# Side-chain substitutions in a minibinder against a single-stranded DNA-binding protein

The target, a single-stranded DNA-binding protein from an Actinomycetes bacterium, or possibly one domain of it: MLSTTTITGRLTHAPELRQTPGGKDVTTLRVAVSDHRLDGATRFVDIDQWEQAAHHAYDHLTVGQEIAAEGLLDARPYVTDAGEPRVGWTLLRPRVEWGSKPLRDVSTERMMDEARRRREALQHPGTAPPPAA

The starting design, a 74-residue minibinder: MIKTFEMVFEDGGNRYVFEAEFEFDDDDDRKDRLSASFRPVNDPDLEDYADVAEKFAYIFAEFRDKIKRALREQ

The site lay mainly on the target's strands, where L73, A75, P77, V79, P85, V87 and W89 offered a nonpolar surface, with R37 and R43 nearby. The binder's strand 3 made a backbone hydrogen bond to target A75, and its helix 1 lay across the nonpolar surface. All structures and effects on binding described here came from prediction, and none was measured in a laboratory.

Each round modified the working design, the best so far, and was compared with it. Substitutions always refer to the binder.

## 1. L46F

L46F, in helix 1, was predicted to be neutral. The leucine had rested against target R37 and L38, whereas the ring reached target L38, R43, L73 and W89, and binder F60 lost touch with target Y78. There seemed to be room for a larger hydrophobic group, but no advantage in it, and leucine stayed.

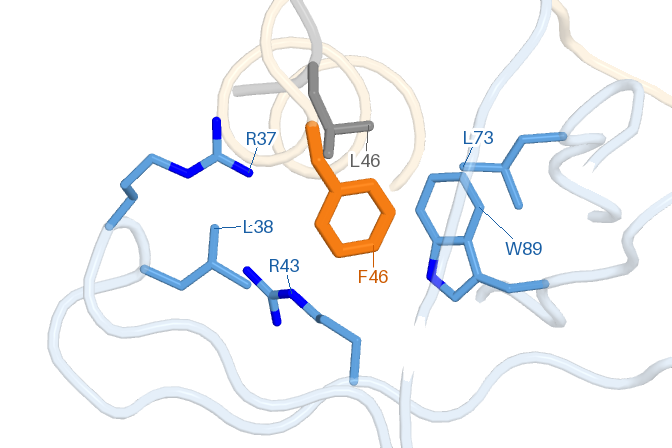
L46F near target R37, L38, R43, L73 and W89, with the old side chain gray, the new one orange and target residues blue. Only one of the repeated predictions is pictured each time, with dashes for its possible hydrogen bonds; the text counts only contacts that most of the models share.

## 2. P40K, A53V and R64F

Together, P40K in strand 3 and A53V and R64F in helix 1 were predicted to be severely damaging. No reliable binding mode emerged. Binder P40 had lacked a consistent contact, while A53 had faced target W89 and R64 had met target V79. A branched valine may have crowded the tryptophan, but the three effects could not be separated.

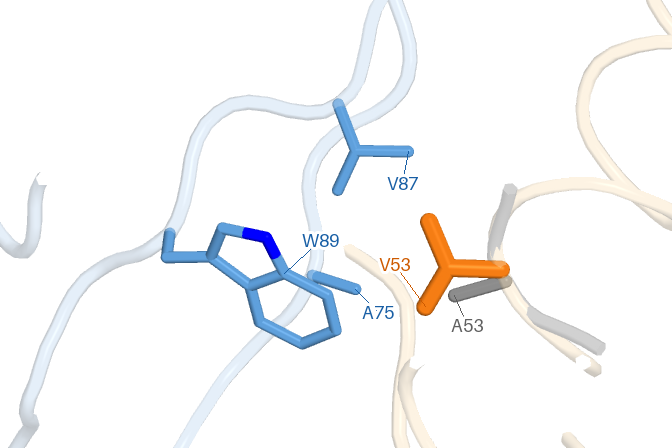
A53V, with the variant laid onto the earlier pose, beside target A75, V87 and W89.

## 3. S37T, V41L and Y49M

The combination of S37T in strand 3, V41L in the following loop and Y49M in helix 1 was computed to be favorable, and became the working design. Methionine gave up the tyrosine's hydrogen bonds to the backbone of target L73 and A75 but still packed against target L73 and W89. Threonine settled against target R76, while the new leucine only grazed target S3.

Binder P40 now lay on target L72 and L73, and binder R39 came near the like-charged target R76. Binder L46 left target L38 and sat among target I7, V33, L73 and W89. A closer fit along the strand may have outweighed the lost hydrogen bonds, although no single substitution could be credited.

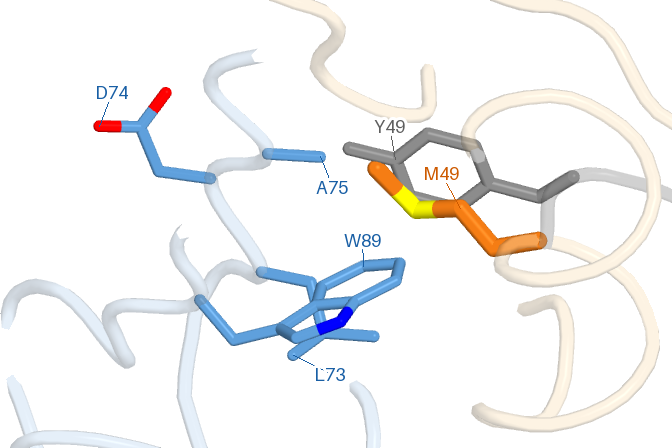
Y49M beside target L73, D74, A75 and W89.

## 4. A53M

A53M, in helix 1, was expected to hurt badly. The alanine had fitted against target V87 and W89, and with methionine the binder could not be placed with confidence. The helix probably ran too close to the target here for a long side chain, however hydrophobic.

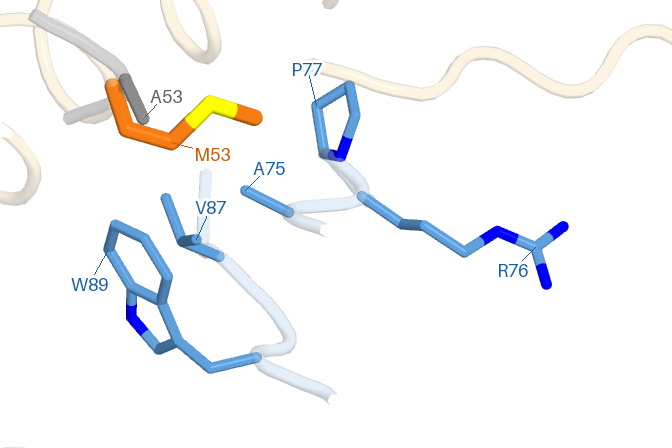
A53M among target A75, R76, P77, V87 and W89.

## 5. P40A, D45S and Y58R

P40A in strand 3, D45S in the loop and Y58R in helix 1 were jointly predicted to be deleterious. Proline had packed against target S3, L72 and L73, but alanine merely brushed S3 and L72. Serine, like the aspartate, hardly reached target T5, and arginine kept the tyrosine's contact with target P85. Binder F38 and E54 gained packing on target P77 and V87, respectively. Losing the proline's packing was a plausible, unproven cause.

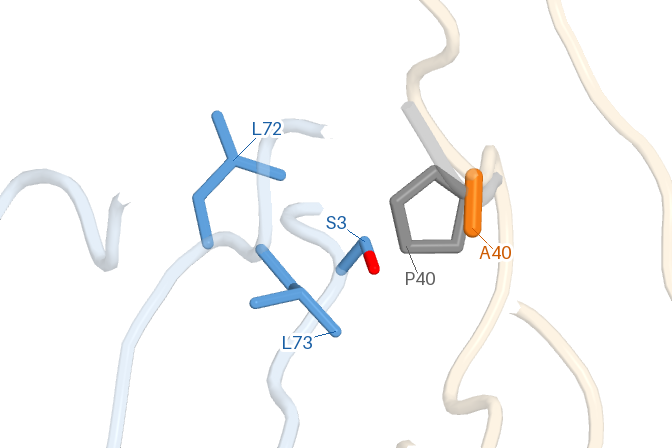
P40A beside target S3, L72 and L73.

## 6. P44H

The loop substitution P44H was computed to be unfavorable. The backbone of the proline had hydrogen-bonded to target T5, whereas histidine only skimmed target T4 and T5. Proline's rigid ring may have held the loop in position for that bond, and new packing of binder E54 on target V87 evidently did not compensate.

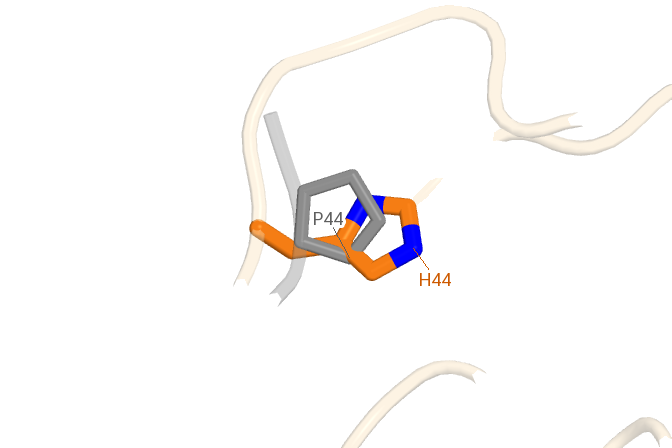
P44H, with the old binder laid onto the new pose and no target residue close enough to draw.

## 7. E54T

A large loss was predicted for E54T, in helix 1. The glutamate had formed a salt bridge with target R43, and the variant had no dependable pose. Threonine lacks both the charge and the reach for that pairing, and is also less suited to a helix, so either could have contributed.

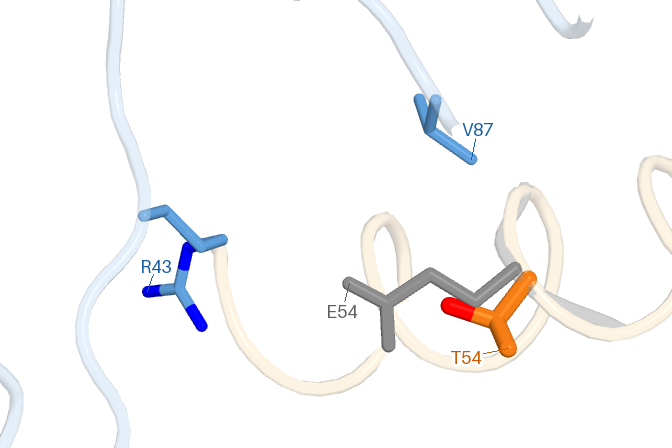
E54T near target R43 and V87.

## 8. A36E

A36E, in strand 3, was predicted to be highly damaging. Alanine had sat against target P77, and with glutamate the model found no convincing complex. A larger, charged group was probably hard to accommodate against a proline ring, which offers nothing to replace the water around a carboxylate.

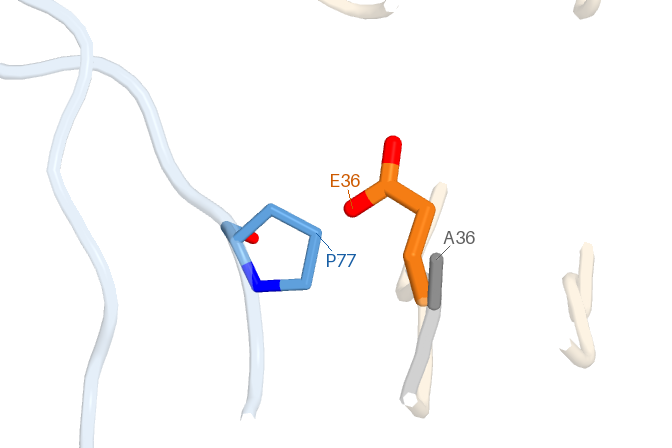
A36E, with the variant laid onto the earlier pose, next to target P77.

## 9. L46M, Y58F and R64I

Three substitutions in helix 1, L46M, Y58F and R64I, were together expected to hurt severely. Binder L46 had occupied the patch of target I7, V33, L73 and W89, with Y58 on target P85 and R64 on target V79. All the replacements were hydrophobic, yet the pose became uncertain. The contacts did not reveal which was responsible.

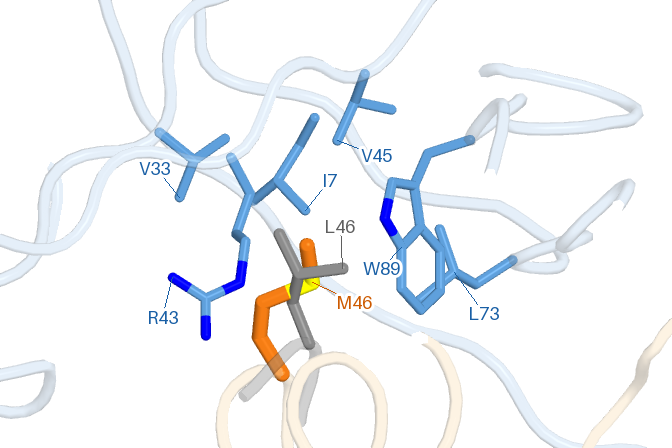
L46M among target I7, V33, R43, V45, L73 and W89.

## 10. A50E

A50E, in helix 1, was computed to be strongly unfavorable. Alanine had been tucked against target R43 and W89. A glutamate might seem a natural partner for the arginine, but no trustworthy pose resulted, suggesting that there was too little room to exploit the charge.

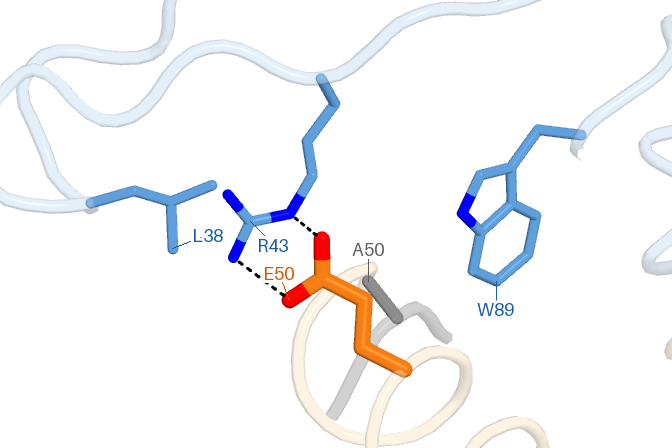
A50E near target L38, R43 and W89.

## 11. N42K, E47M and F56L

N42K in the loop, with E47M and F56L in helix 1, was predicted to be markedly deleterious. Methionine removed the glutamate's like-charge approach to target D35 and lay against target V33, S34, D35 and R43. However, position 42 lost its backbone hydrogen bond to target S3, and position 56 lost its faint contact with target P77.

Binder P40 took up a backbone bond to target S3 but left target L72, and binder P44 lost its bond to target T5. This rearrangement around the loop may have cost more than binder T37 and F38 gained by packing on target D74 and P77.

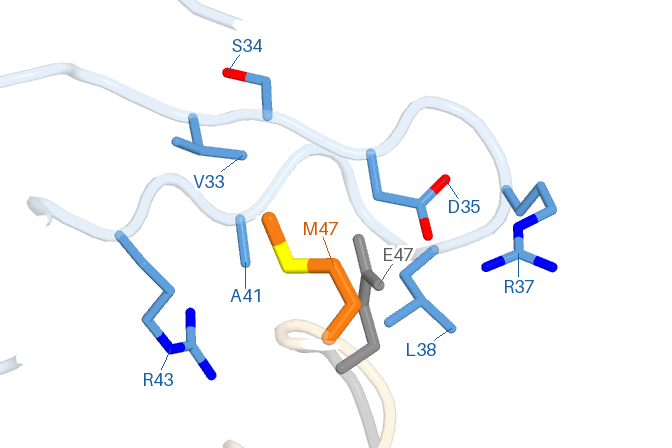
E47M among target V33, S34, D35, R37, L38, A41 and R43.

## 12. R39K

R39K, in strand 3, was predicted to be tolerated. Lysine preserved the packing on target L72 and D74 and the salt bridge to D74, while avoiding the close approach to target R76. Either long, basic side chain apparently served, and the working design kept arginine.

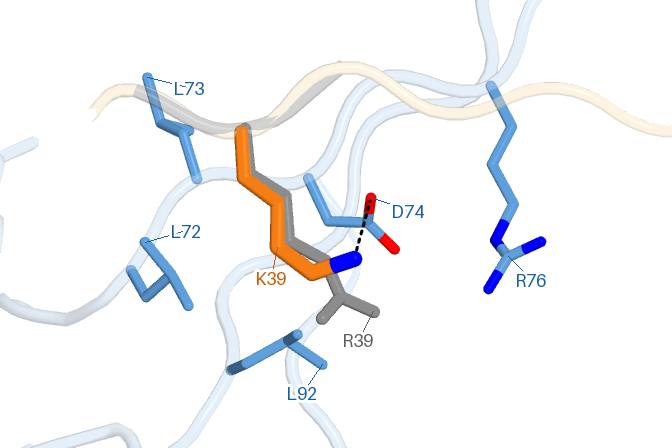
R39K beside target L72, L73, D74, R76 and L92.

## 13. A50Q

The helix 1 substitution A50Q was expected to hurt greatly. The snug contact of alanine with target R43 and W89 gave way to an unresolved pose. Since neutral glutamine fared much like glutamate, size or polarity was a likelier problem than negative charge.

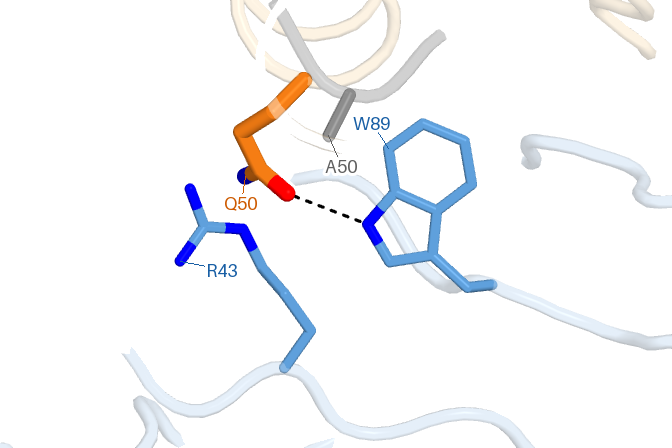
A50Q against target R43 and W89.

## 14. L46Q

For L46Q, in helix 1, the computed effect was very unfavorable, and no reliable complex was obtained. Glutamine is close to leucine in size, but would bring a polar amide to target I7, V33, L73 and W89. Given that phenylalanine had been tolerated in the starting design, this position seemed to need nonpolar character, though the set containing L46M cautioned that this might not suffice.

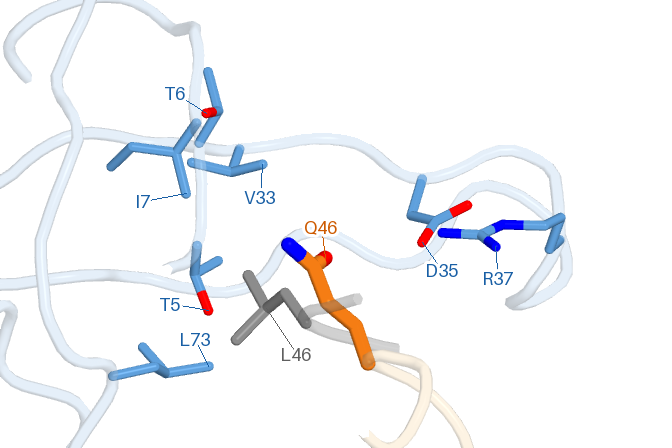
L46Q among target T5, T6, I7, V33, D35, R37 and L73.

## 15. A36F, P40F and E47G

A36F and P40F in strand 3, combined with E47G in helix 1, were predicted to be heavily damaging. The binder no longer had a well-defined placement. Bulky rings replaced compact residues that had met target P77 and target S3, L72 and L73, while glycine removed a side chain lying on target D35 and R37. Crowding or a loosened helix could each have been responsible.

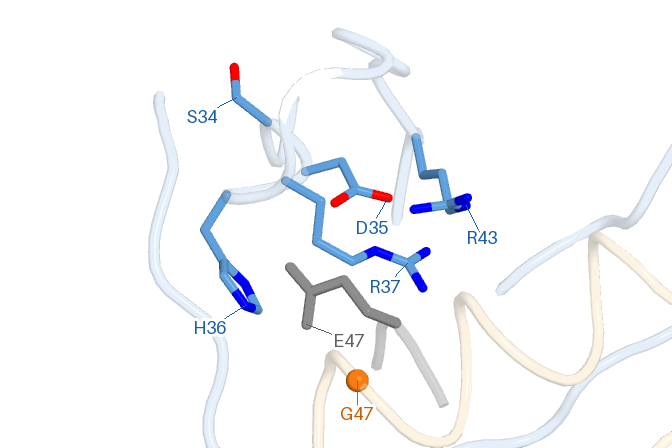
E47G, with the variant laid onto the earlier pose, near target S34, D35, H36, R37 and R43.

## 16. E47D, D51M and A61R

E47D, D51M and A61R, all in helix 1, were computed to be sharply unfavorable as a set, leaving no credible pose. Aspartate shortened the side chain that had lain on target D35 and R37, and methionine removed the charge that binder D51 had paired with target R37. Arginine added bulk where alanine had just reached target V79 and P85. Their individual costs remained unknown.

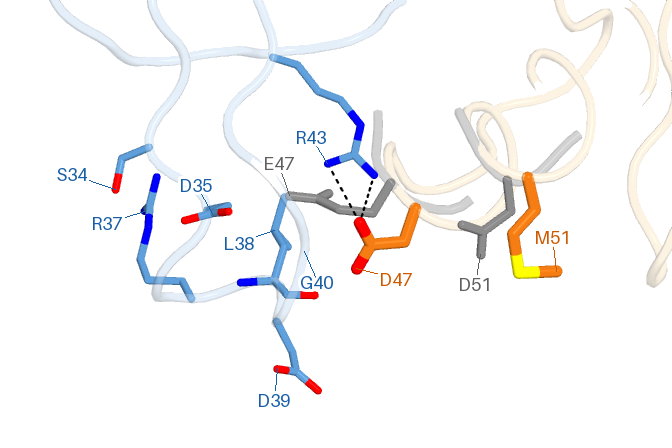
E47D and D51M near target S34, D35, R37, L38, D39, G40 and R43.

## 17. D43S

D43S, in the loop, was predicted to be beneficial and was carried forward. Serine kept the hydrogen bond to the backbone of target T4 while shedding the aspartate's packing against that residue. A small neutral hydroxyl may have made the bond without the cost of drawing a carboxylate out of water.

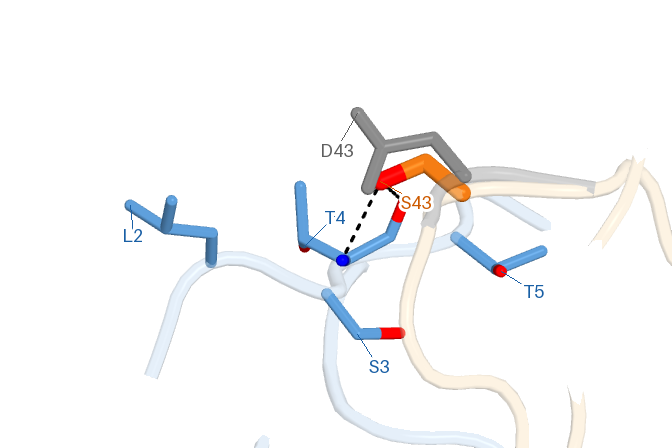
D43S beside target L2, S3, T4 and T5.

## 18. P40K

On its own, P40K in strand 3 was predicted to be strongly deleterious. Proline had covered target L72 and L73, whereas lysine made only glancing contact with target S3. Binder R39 lost its packing on target D74, and binder S43 its bond to target T4, although binder L41 and P44 found new contacts along target S3 to T5. As the sets containing alanine or phenylalanine here had also fared poorly, proline probably supplied both a compact nonpolar surface and a useful backbone shape.

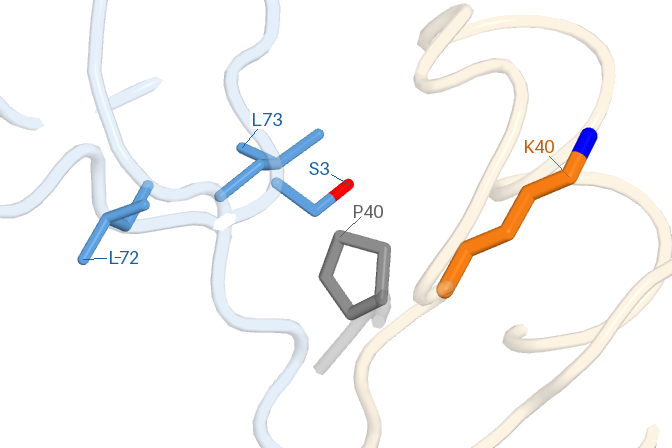
P40K near target S3, L72 and L73.

## 19. F38L

F38L, in strand 3, was expected to help, and it entered the working design. Leucine retained the backbone hydrogen bond to target A75 but gave up the ring's packing on it. Meanwhile binder F56 gained packing on target P77, A57 on target P85 and A61 on target V79. The smaller side chain may have let the helix settle closer.

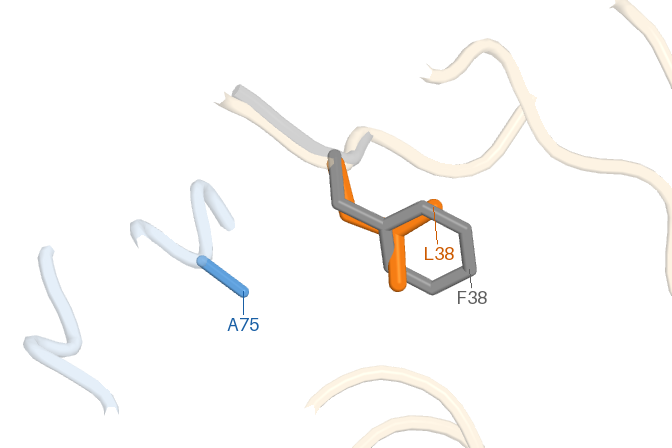
F38L next to target A75.

## What this target wants from a binder

The best design overall came from round 19 and carried S37T, F38L, V41L, D43S and Y49M. It was predicted to be far better than the start, with a confidently modelled interface.

Its sequence: MIKTFEMVFEDGGNRYVFEAEFEFDDDDDRKDRLSATLRPLNSPDLEDMADVAEKFAYIFAEFRDKIKRALREQ

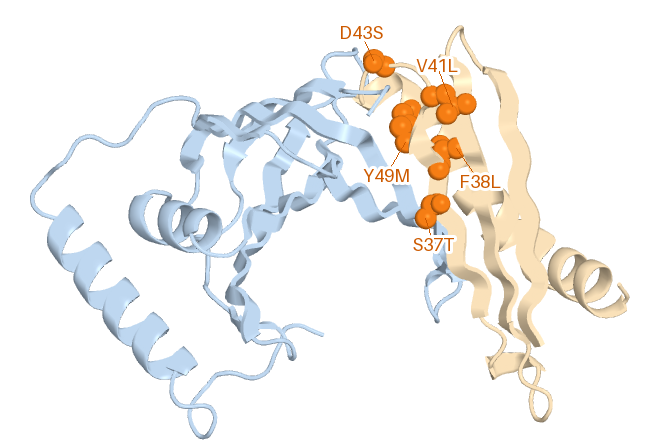
The final complex, with the target pale blue, the binder pale orange and side chains that differ from the start as orange spheres.

The predictions favored a binder strand bonded through its backbone at position 38 to target A75, with leucine preferred there over phenylalanine. Around it, they favored a small residue at 36 against target P77, arginine or lysine at 39 for target D74, and proline at 40 over target L72 and L73. In the loop, which hydrogen-bonded to target S3, T4 and T5, they preferred serine at 43 and proline at 44.

On the helix, the favored pattern surrounded target W89 with hydrophobic side chains at binder positions 46 and 49 and alanines at 50 and 53. Binder E54 paired with target R43, and D51 with target R37, although only E54 was changed alone. Binder residues 56, 57, 58, 60 and 61 extended the nonpolar contact over target P77, V79 and P85.

The predictions argued against long side chains at binder positions 36, 50 and 53, a polar group at 46, replacement of either proline, and loss of the acid at 54. Shedding bulk while keeping a hydrogen bond was favored at both 38 and 43.